Biochemist: The target is a DUF2853 domain-containing protein from Rhodobacterales: MPKRNVLIARYAADLREKCGIEPDMDLLTEVTIAVGPAIYHSETAIVSAETQGELAKIKNNFLIRKLGLPDGPELMEAIDAAIETYGRSEPQKYRAVLYYMLVREFGKESLYA

The starting binder is a nanobody: EVQLVESGGGLVQPGRSLTLSCAASGFPVSFYAVGWYRQAPGKQRELVAAIRLSRTDYADSVKGRFTISRDNAKNSIYLQMNSLRPEDTALYYCAAPPIFGPRSAYWGQGTQVTVSS

Computed backbone of the complex, before any changes:
């Protein structure tokens, strides 16, 4: 079973190689910690982009509830754009990578300081 | 095939209005920080207006006179230009840098706006 630091290294590689983003490693680490034990099980660590219910849960449970963002059409637009950046055909879209991109987009880095 | 096609430019008198249109194909405009840029002869290209998700940004010189909008159903963006001045004379480009990542922006070929008496 991979340890958290091994998983963070995989997330950093995905950000660089699949998303074209140089990660802030302190932020990525804190976002990964905040995702919690879900990172250790593939069913919860990987986001299924083809399930609209799963994307709506990211909007409601992460963007609205955890990040404190007001509901609006930009929330699903940002989730969809992050998935497009990762690559729609990418089979292993990690939750921590998508969350990292969304924290940066909405300027919520201070919650992870 | 990706295209951005600008239209609506022309010659107008100072104080008049124009609407620029940009029709995008090959990608959804909602995934991009779409915007209008302009370049006058001998000057560097400058941002005029951009829309990123639900947020808009304007150059100081056009605030209160220009309005950017996006119609996702028509996959298009618009620039309403009111109270035009001779200083607004430029080639206006539609551009679509992606919201995330370093991929190069898509650019149109531009539409000329000339404001002269």
């Amino acid at each position: 079973m991979p340890k958290r630091n091994v998983l963070i290294a995989r997330y950093a590689a995905d950000l660089r190689e699949k998303c074209g983003i140089e990660p802030d490693m302190d932020l990525l680490t804190e976002v990964t910690i905040a995702v919690g034990p879900a990172i250790y099980h593939s069913e919860t660590a990987i986001v299924s982009a083809e399930t609209q219910g799963e994307l709506a849960k990211i909007k409601n449970n992460f963007l609205i509830r955890k990040l404190g963002l007001p509901d609006g059409p930009e929330l699903m637009e940002a989730i969809d754009a992050a998935i497009e950046t990762y690559g729609r055909s990418e089979p292993q879209k990690y939750r921590a990578v998508l969350y990292y991109m969304l924290v940066r987009e909405f300027g919520k880095e201070s919650l992870y300081a | 095939e990706v295209q951005l096609v600008e239209s609506g430019g022309g010659l107008v008198q100072p104080g008049r209005s124009l609407t620029l249109s940009c029709a995008a194909s090959g990608f959804p405009v909602s995934f991009y920080a779409v915007g209008w840029y302009r370049q006058a002869p001998g000057k560097q290209r400058e941002l005029v207006a951009a829309i990123r998700l639900s947020r808009t940004d304007y150059a100081d010189s056009v605030k209160g006179r220009f309005t950017i909008s996006r119609d996702n159903a028509k996959n298009s963006i618009y620039l309403q230009m009111n109270s035009l001045r001779p200083e607004d004379t430029a080639l206006y480009y539609c551009a679509a840098p992606p919201i995330f990542g370093p991929r190069s922006a898509y650019w149109g070929q531009g539409t000329q706006v000339t404001v002269s008496s």

How does it sit?

Structural biologist: Mostly against acidic helices. Numbering sequentially, without an antibody scheme, its CDR1 Phe31 lies on the target's Asp80, Ala81 and Glu84. In CDR2, Leu53 rests against target Glu77, Ala78 and Glu105, while Arg52 and Arg55 form salt bridges to that same Glu105. Framework Arg70 pairs with target Glu77. In CDR3, Phe100 covers target Ala81, Ala82, Thr85, Met101 and Glu105, and Pro102 meets Gly20 in a target loop. All structures and outcomes here are computed predictions, not measurements.

Biochemist: What does S30K+P97D+P102D do?

Structural biologist: It ranks higher and becomes the baseline. Ser30 has no stable partner, whereas Lys30 forms a salt bridge with target Asp80. Asp102 replaces proline's packing with hydrogen bonds to the backbone of target Gly20 and Glu22. Binder position 97 makes no lasting contact either way. The new polar contacts plausibly help, but no single swap can take the credit.

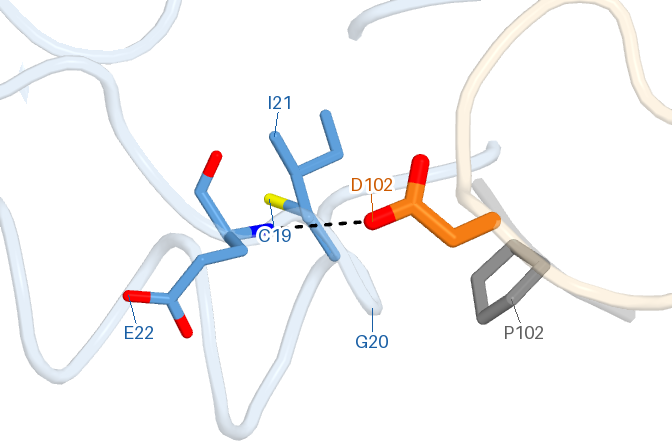
P102D beside target Cys19, Gly20, Ile21 and Glu22, with the old side chain gray, the new one orange and target residues blue. The close-ups each come from a single predicted structure, whose polar contacts are dashed; the text counts only contacts that most of the models share.

Biochemist: How about L53T?

Structural biologist: That is predicted to weaken binding greatly. Leu53 nestles among target Glu74, Glu77, Ala78 and Glu105, and with threonine no reliable pose emerges. Glutamates have nonpolar stems beneath their charges, which leucine probably covers better than a shorter, more polar residue can.

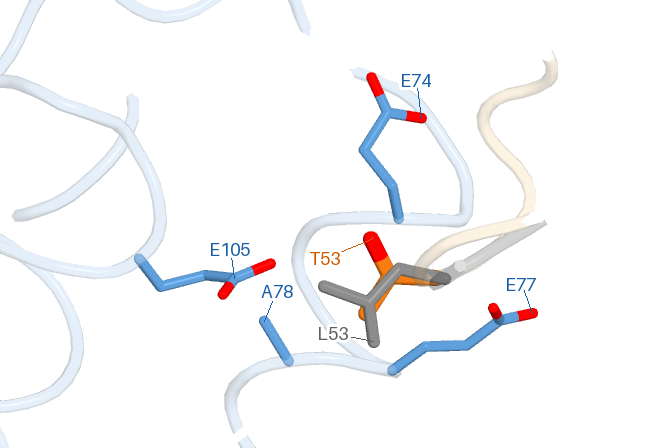
L53T among target Glu74, Glu77, Ala78 and Glu105.

Biochemist: And R52D+F100Q+G101T?

Structural biologist: It ranks far lower and cannot be placed with confidence. Aspartate puts a negative charge where Arg52 pairs with target Glu105, glutamine replaces the ring covering the patch around target Met101, and threonine adds bulk where Gly101 grazes the target loop. Any of these could be responsible.

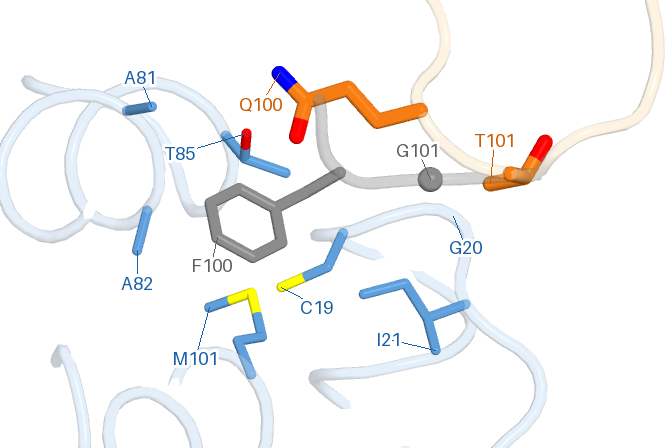
F100Q+G101T laid onto the baseline pose, near target Gly20, Ala81, Ala82, Thr85 and Met101.

Biochemist: What happens with K30S+G101A+D102P?

Structural biologist: This variant is expected to be a weaker binder. The salt bridge to target Asp80 goes, as do the hydrogen bonds to target Gly20 and Glu22. Ala101 only brushes the loop, like glycine, and binder Ser54 gains contact with target Pro73. The lost bridge may matter, though these swaps can't be separated.

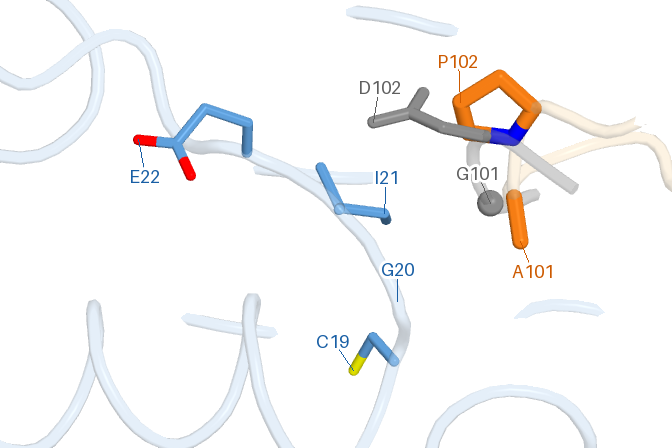
G101A+D102P beside target Cys19, Gly20, Ile21 and Glu22.

Biochemist: What about F31L alone?

Structural biologist: It is expected to hurt. Leucine keeps phenylalanine's contact with target Ala81 and Glu84 but misses Asp80. A broad, flat ring seems to cover this helix face better than a branched chain.

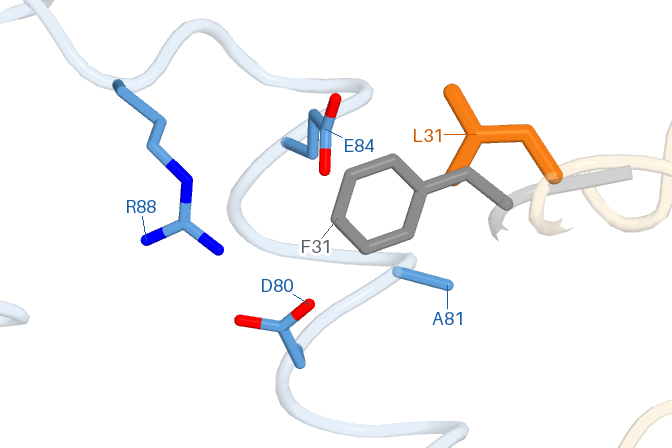
F31L with target Asp80, Ala81, Glu84 and Arg88.

Biochemist: How does F31R+L53N fare?

Structural biologist: It ranks far below the baseline, with no dependable pose. The binder gives up both Phe31's packing around target Ala81 and Leu53's around target Ala78. Charged or polar residues might look suited to an acidic surface, but these spots probably need close nonpolar contact.

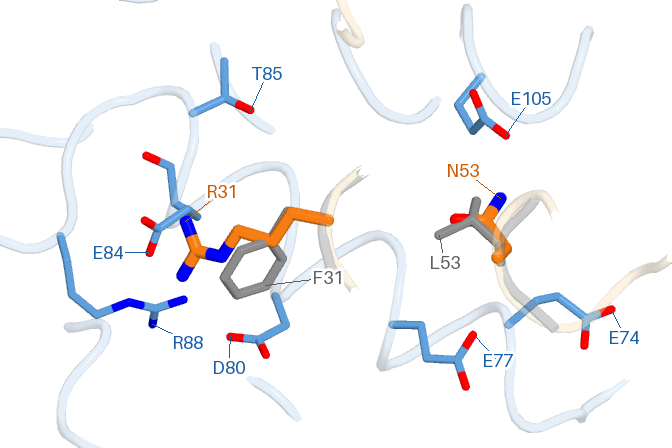
F31R+L53N laid onto the baseline pose, with target Glu74, Glu77, Asp80, Glu84, Arg88 and Glu105.

Biochemist: And F31G+D102Q?

Structural biologist: A much weaker binder is expected, and its placement is uncertain. Glycine leaves no side chain to cover target Asp80, Ala81 and Glu84, and may loosen CDR1. Glutamine changes the residue bonded to the target loop, but its share of the loss is unknown.

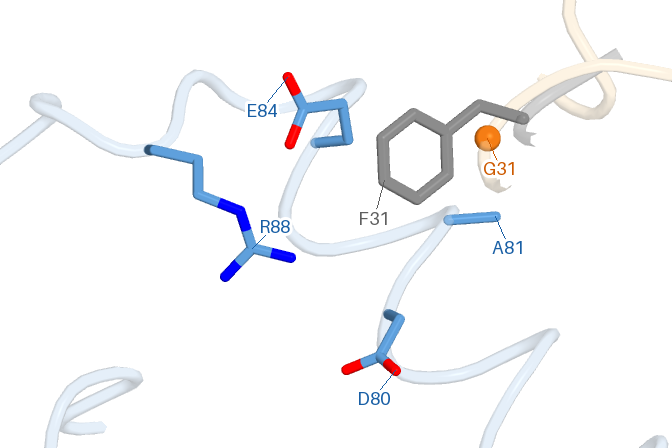
F31G with target Asp80, Ala81, Glu84 and Arg88.

Biochemist: What does D57T do?

Structural biologist: It is predicted to strengthen binding, so Thr57 joins the baseline. Neither residue at this CDR2 position touches the target consistently, so contacts don't explain the gain. Removing a negative charge might ease repulsion from the acidic target, but that is conjecture.

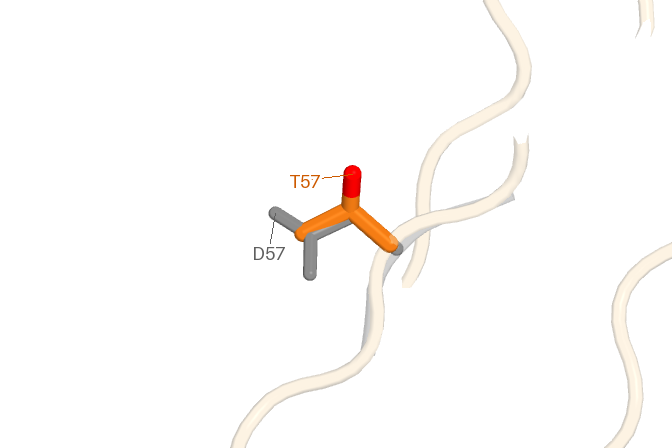
D57T, with no target residue close enough to draw.

Biochemist: How about L53K+D102H?

Structural biologist: That pair is expected to hurt badly, and no convincing pose results. Although target glutamates surround Leu53, lysine may be unable to pair with them while also covering target Ala78. Histidine could separately disturb Asp102's hydrogen bonds to the target loop.

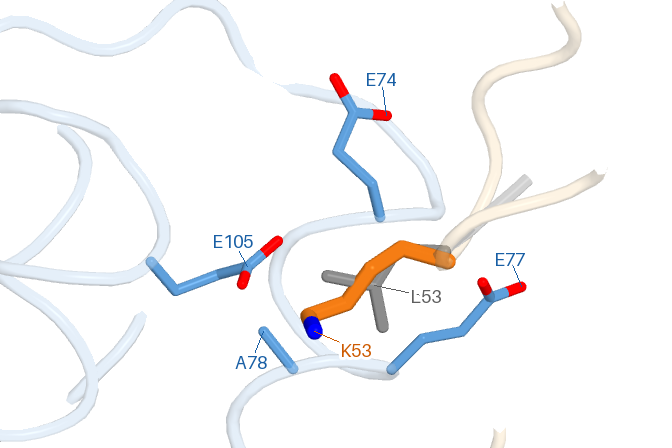
L53K laid onto the baseline pose, among target Glu74, Glu77, Ala78 and Glu105.

Biochemist: And R52M by itself?

Structural biologist: It ranks far lower, without a trustworthy pose. Methionine retains much of arginine's length and flexibility but cannot form its salt bridge with target Glu105. That suggests the charged tip is what counts here.

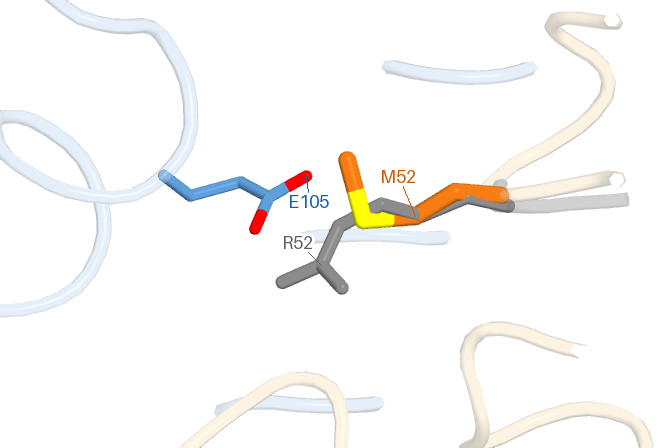
R52M beside target Glu105.

Biochemist: What comes of L53F+S54R?

Structural biologist: Binding is predicted to weaken sharply, and the complex has no clear arrangement. In the baseline, binder Ser54 hydrogen-bonds to target Glu77 through both backbone and side chain. Arginine may not fit that close approach, and phenylalanine, though hydrophobic, may be too bulky for Leu53's niche.

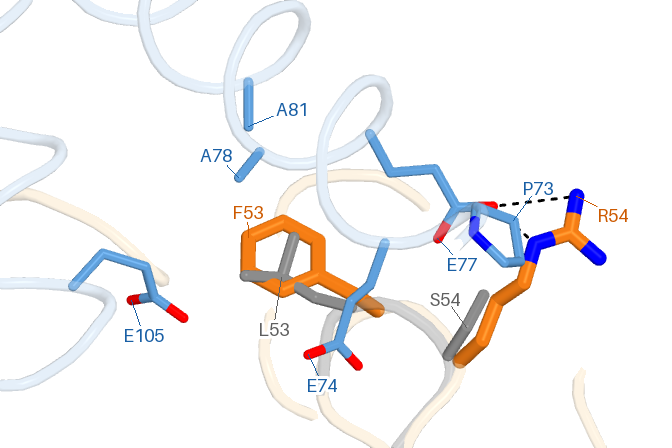
L53F+S54R near target Pro73, Glu74, Glu77, Ala78, Ala81 and Glu105.

Biochemist: What about R55K+F100V?

Structural biologist: It is expected to be a far weaker binder. Lys55 pairs with target Glu74, abandoning arginine's partner Glu105. Val100 keeps most of phenylalanine's neighbors but falls short of target Met101. Nearby, binder Ile99 gains contact with target Glu105, and binder Asp102 trades its backbone bond to target Gly20 for packing against Ile21 and a salt bridge with target Arg104. Preserving charge and hydrophobicity apparently isn't enough when reach and shape change.

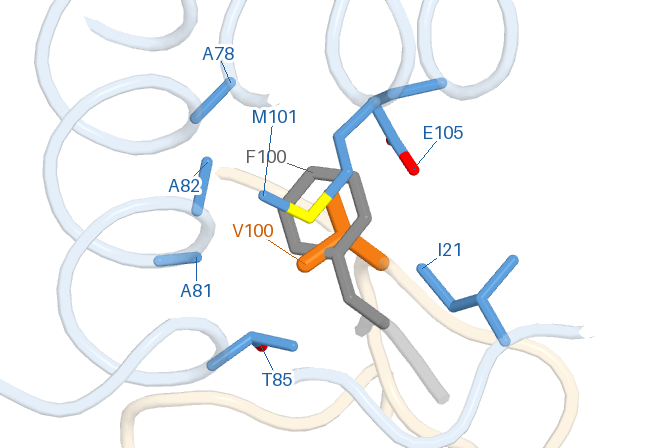
F100V with target Ile21, Ala81, Ala82, Thr85, Met101 and Glu105.

Biochemist: And R52Y?

Structural biologist: That swap is expected to hurt severely, leaving the pose unresolved. Tyrosine can donate a hydrogen bond but, like methionine, offers target Glu105 no positive charge. Both results point to the importance of Arg52's salt bridge.

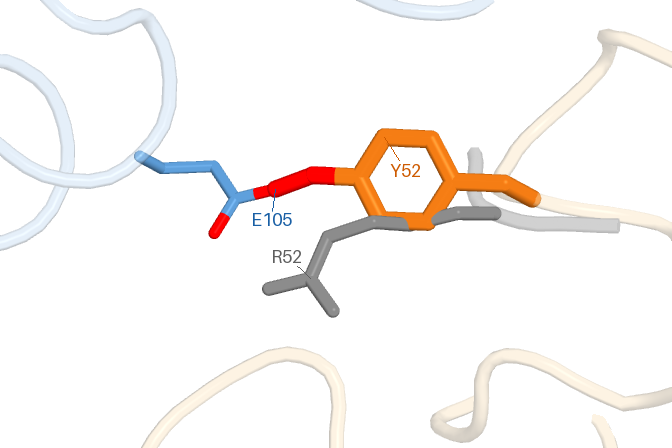
R52Y beside target Glu105.

Biochemist: How does F31Y+D102P do?

Structural biologist: It is expected to be a stronger binder and becomes the baseline. Tyr31 preserves the ring's contact with target Asp80, Ala81 and Glu84, and adds hydrogen bonds to target Asp80 and Arg88. Pro102 gives up aspartate's hydrogen bonds and leans on target Gly20, while binder Arg55 gains packing against target Glu74. Tyrosine's hydroxyl is a plausible source of the gain, although that swap isn't isolated.

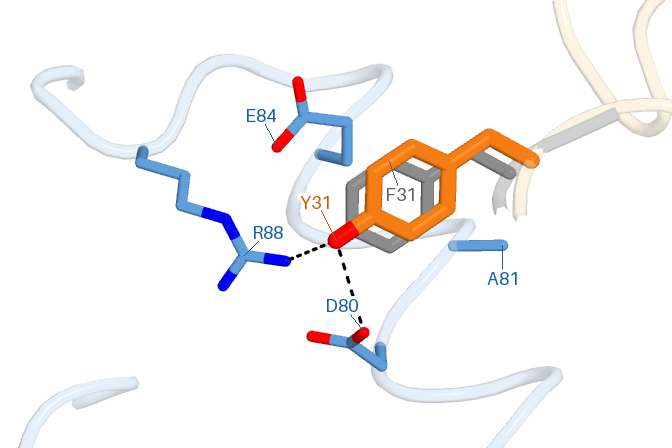
F31Y with target Asp80, Ala81, Glu84 and Arg88.

Biochemist: What happens with Y31K+S54K?

Structural biologist: The variant ranks much lower. Lys31 holds none of tyrosine's contacts, and Lys54 merely rests on target Glu77 where serine forms hydrogen bonds. The pose shifts, parting binder Lys30 from target Asp80 and binder Leu53 from target Glu74 and Glu77. A new hydrogen bond from binder Arg103 to the backbone of target Glu105 apparently doesn't compensate.

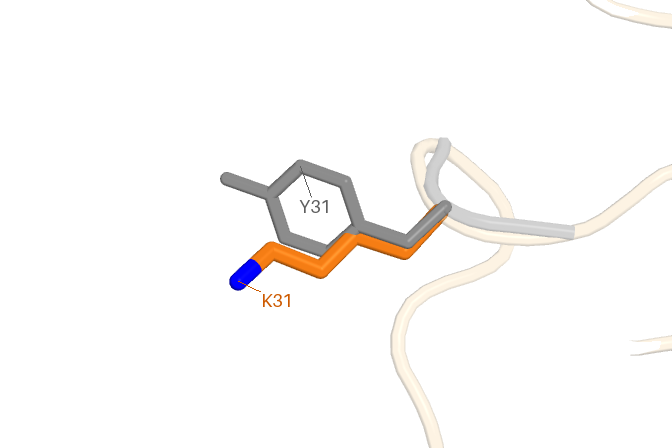
Y31K with the old binder laid onto the new pose, and no target residue close enough to draw.

Biochemist: And L53R+S54I+G101H?

Structural biologist: Together they are predicted to weaken binding greatly, with no credible pose. Arginine puts a long, charged chain in Leu53's niche, isoleucine removes the hydroxyl that bonds to target Glu77, and histidine may crowd target Cys19, Gly20, Ile21 and Thr85, which Gly101 only skims. Their separate effects are unknown.

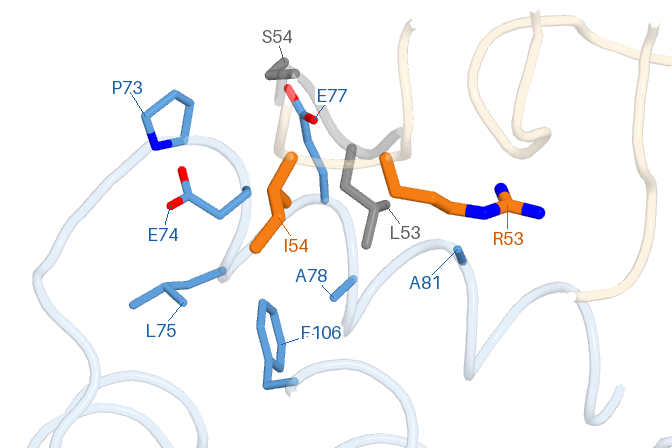
L53R+S54I laid onto the baseline pose, near target Pro73, Glu74, Glu77, Ala78 and Phe106.

Biochemist: Which design ranks highest overall?

Structural biologist: The one carrying S30K+F31Y+D57T+P97D, with Pro102 as in the start. It is expected to be a far stronger binder than the starting design, and its modelled interface is confident.

Its sequence is: EVQLVESGGGLVQPGRSLTLSCAASGFPVKYYAVGWYRQAPGKQRELVAAIRLSRTTYADSVKGRFTISRDNAKNSIYLQMNSLRPEDTALYYCAADPIFGPRSAYWGQGTQVTVSS

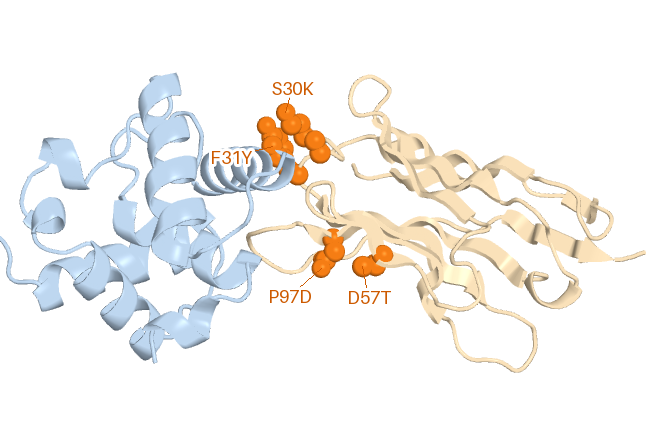
The whole final complex, with the target pale blue, the binder pale orange and side chains that differ from the start as orange spheres.

Biochemist: So what does this target want from a binder?

Structural biologist: The predictions favor precisely placed positive charges around snug hydrophobic packing. Binder Arg52 and Arg55 pair with target Glu105, and Lys30 with target Asp80. Leu53 fits beside target Ala78, Phe100 reaches target Met101, and small Ser54 hydrogen-bonds to target Glu77. Binder position 31 suits an aromatic ring, with tyrosine also engaging target Asp80 and Arg88. Away from the contacts, threonine is favored over aspartate at binder position 57, while both proline and aspartate at 102 appear in improved variants.

The predictions disfavor removing the charge from binder Arg52, putting a small polar residue at 53 or losing the ring at 31, each supported by a single swap. Combined swaps also argue, less directly, against enlarging binder Ser54 or Gly101 and shrinking Phe100. Acidic as this target is, every variant that puts a positive residue at binder position 31, 53 or 54 ranks far lower, so charge seems useful only where it leaves the packing intact.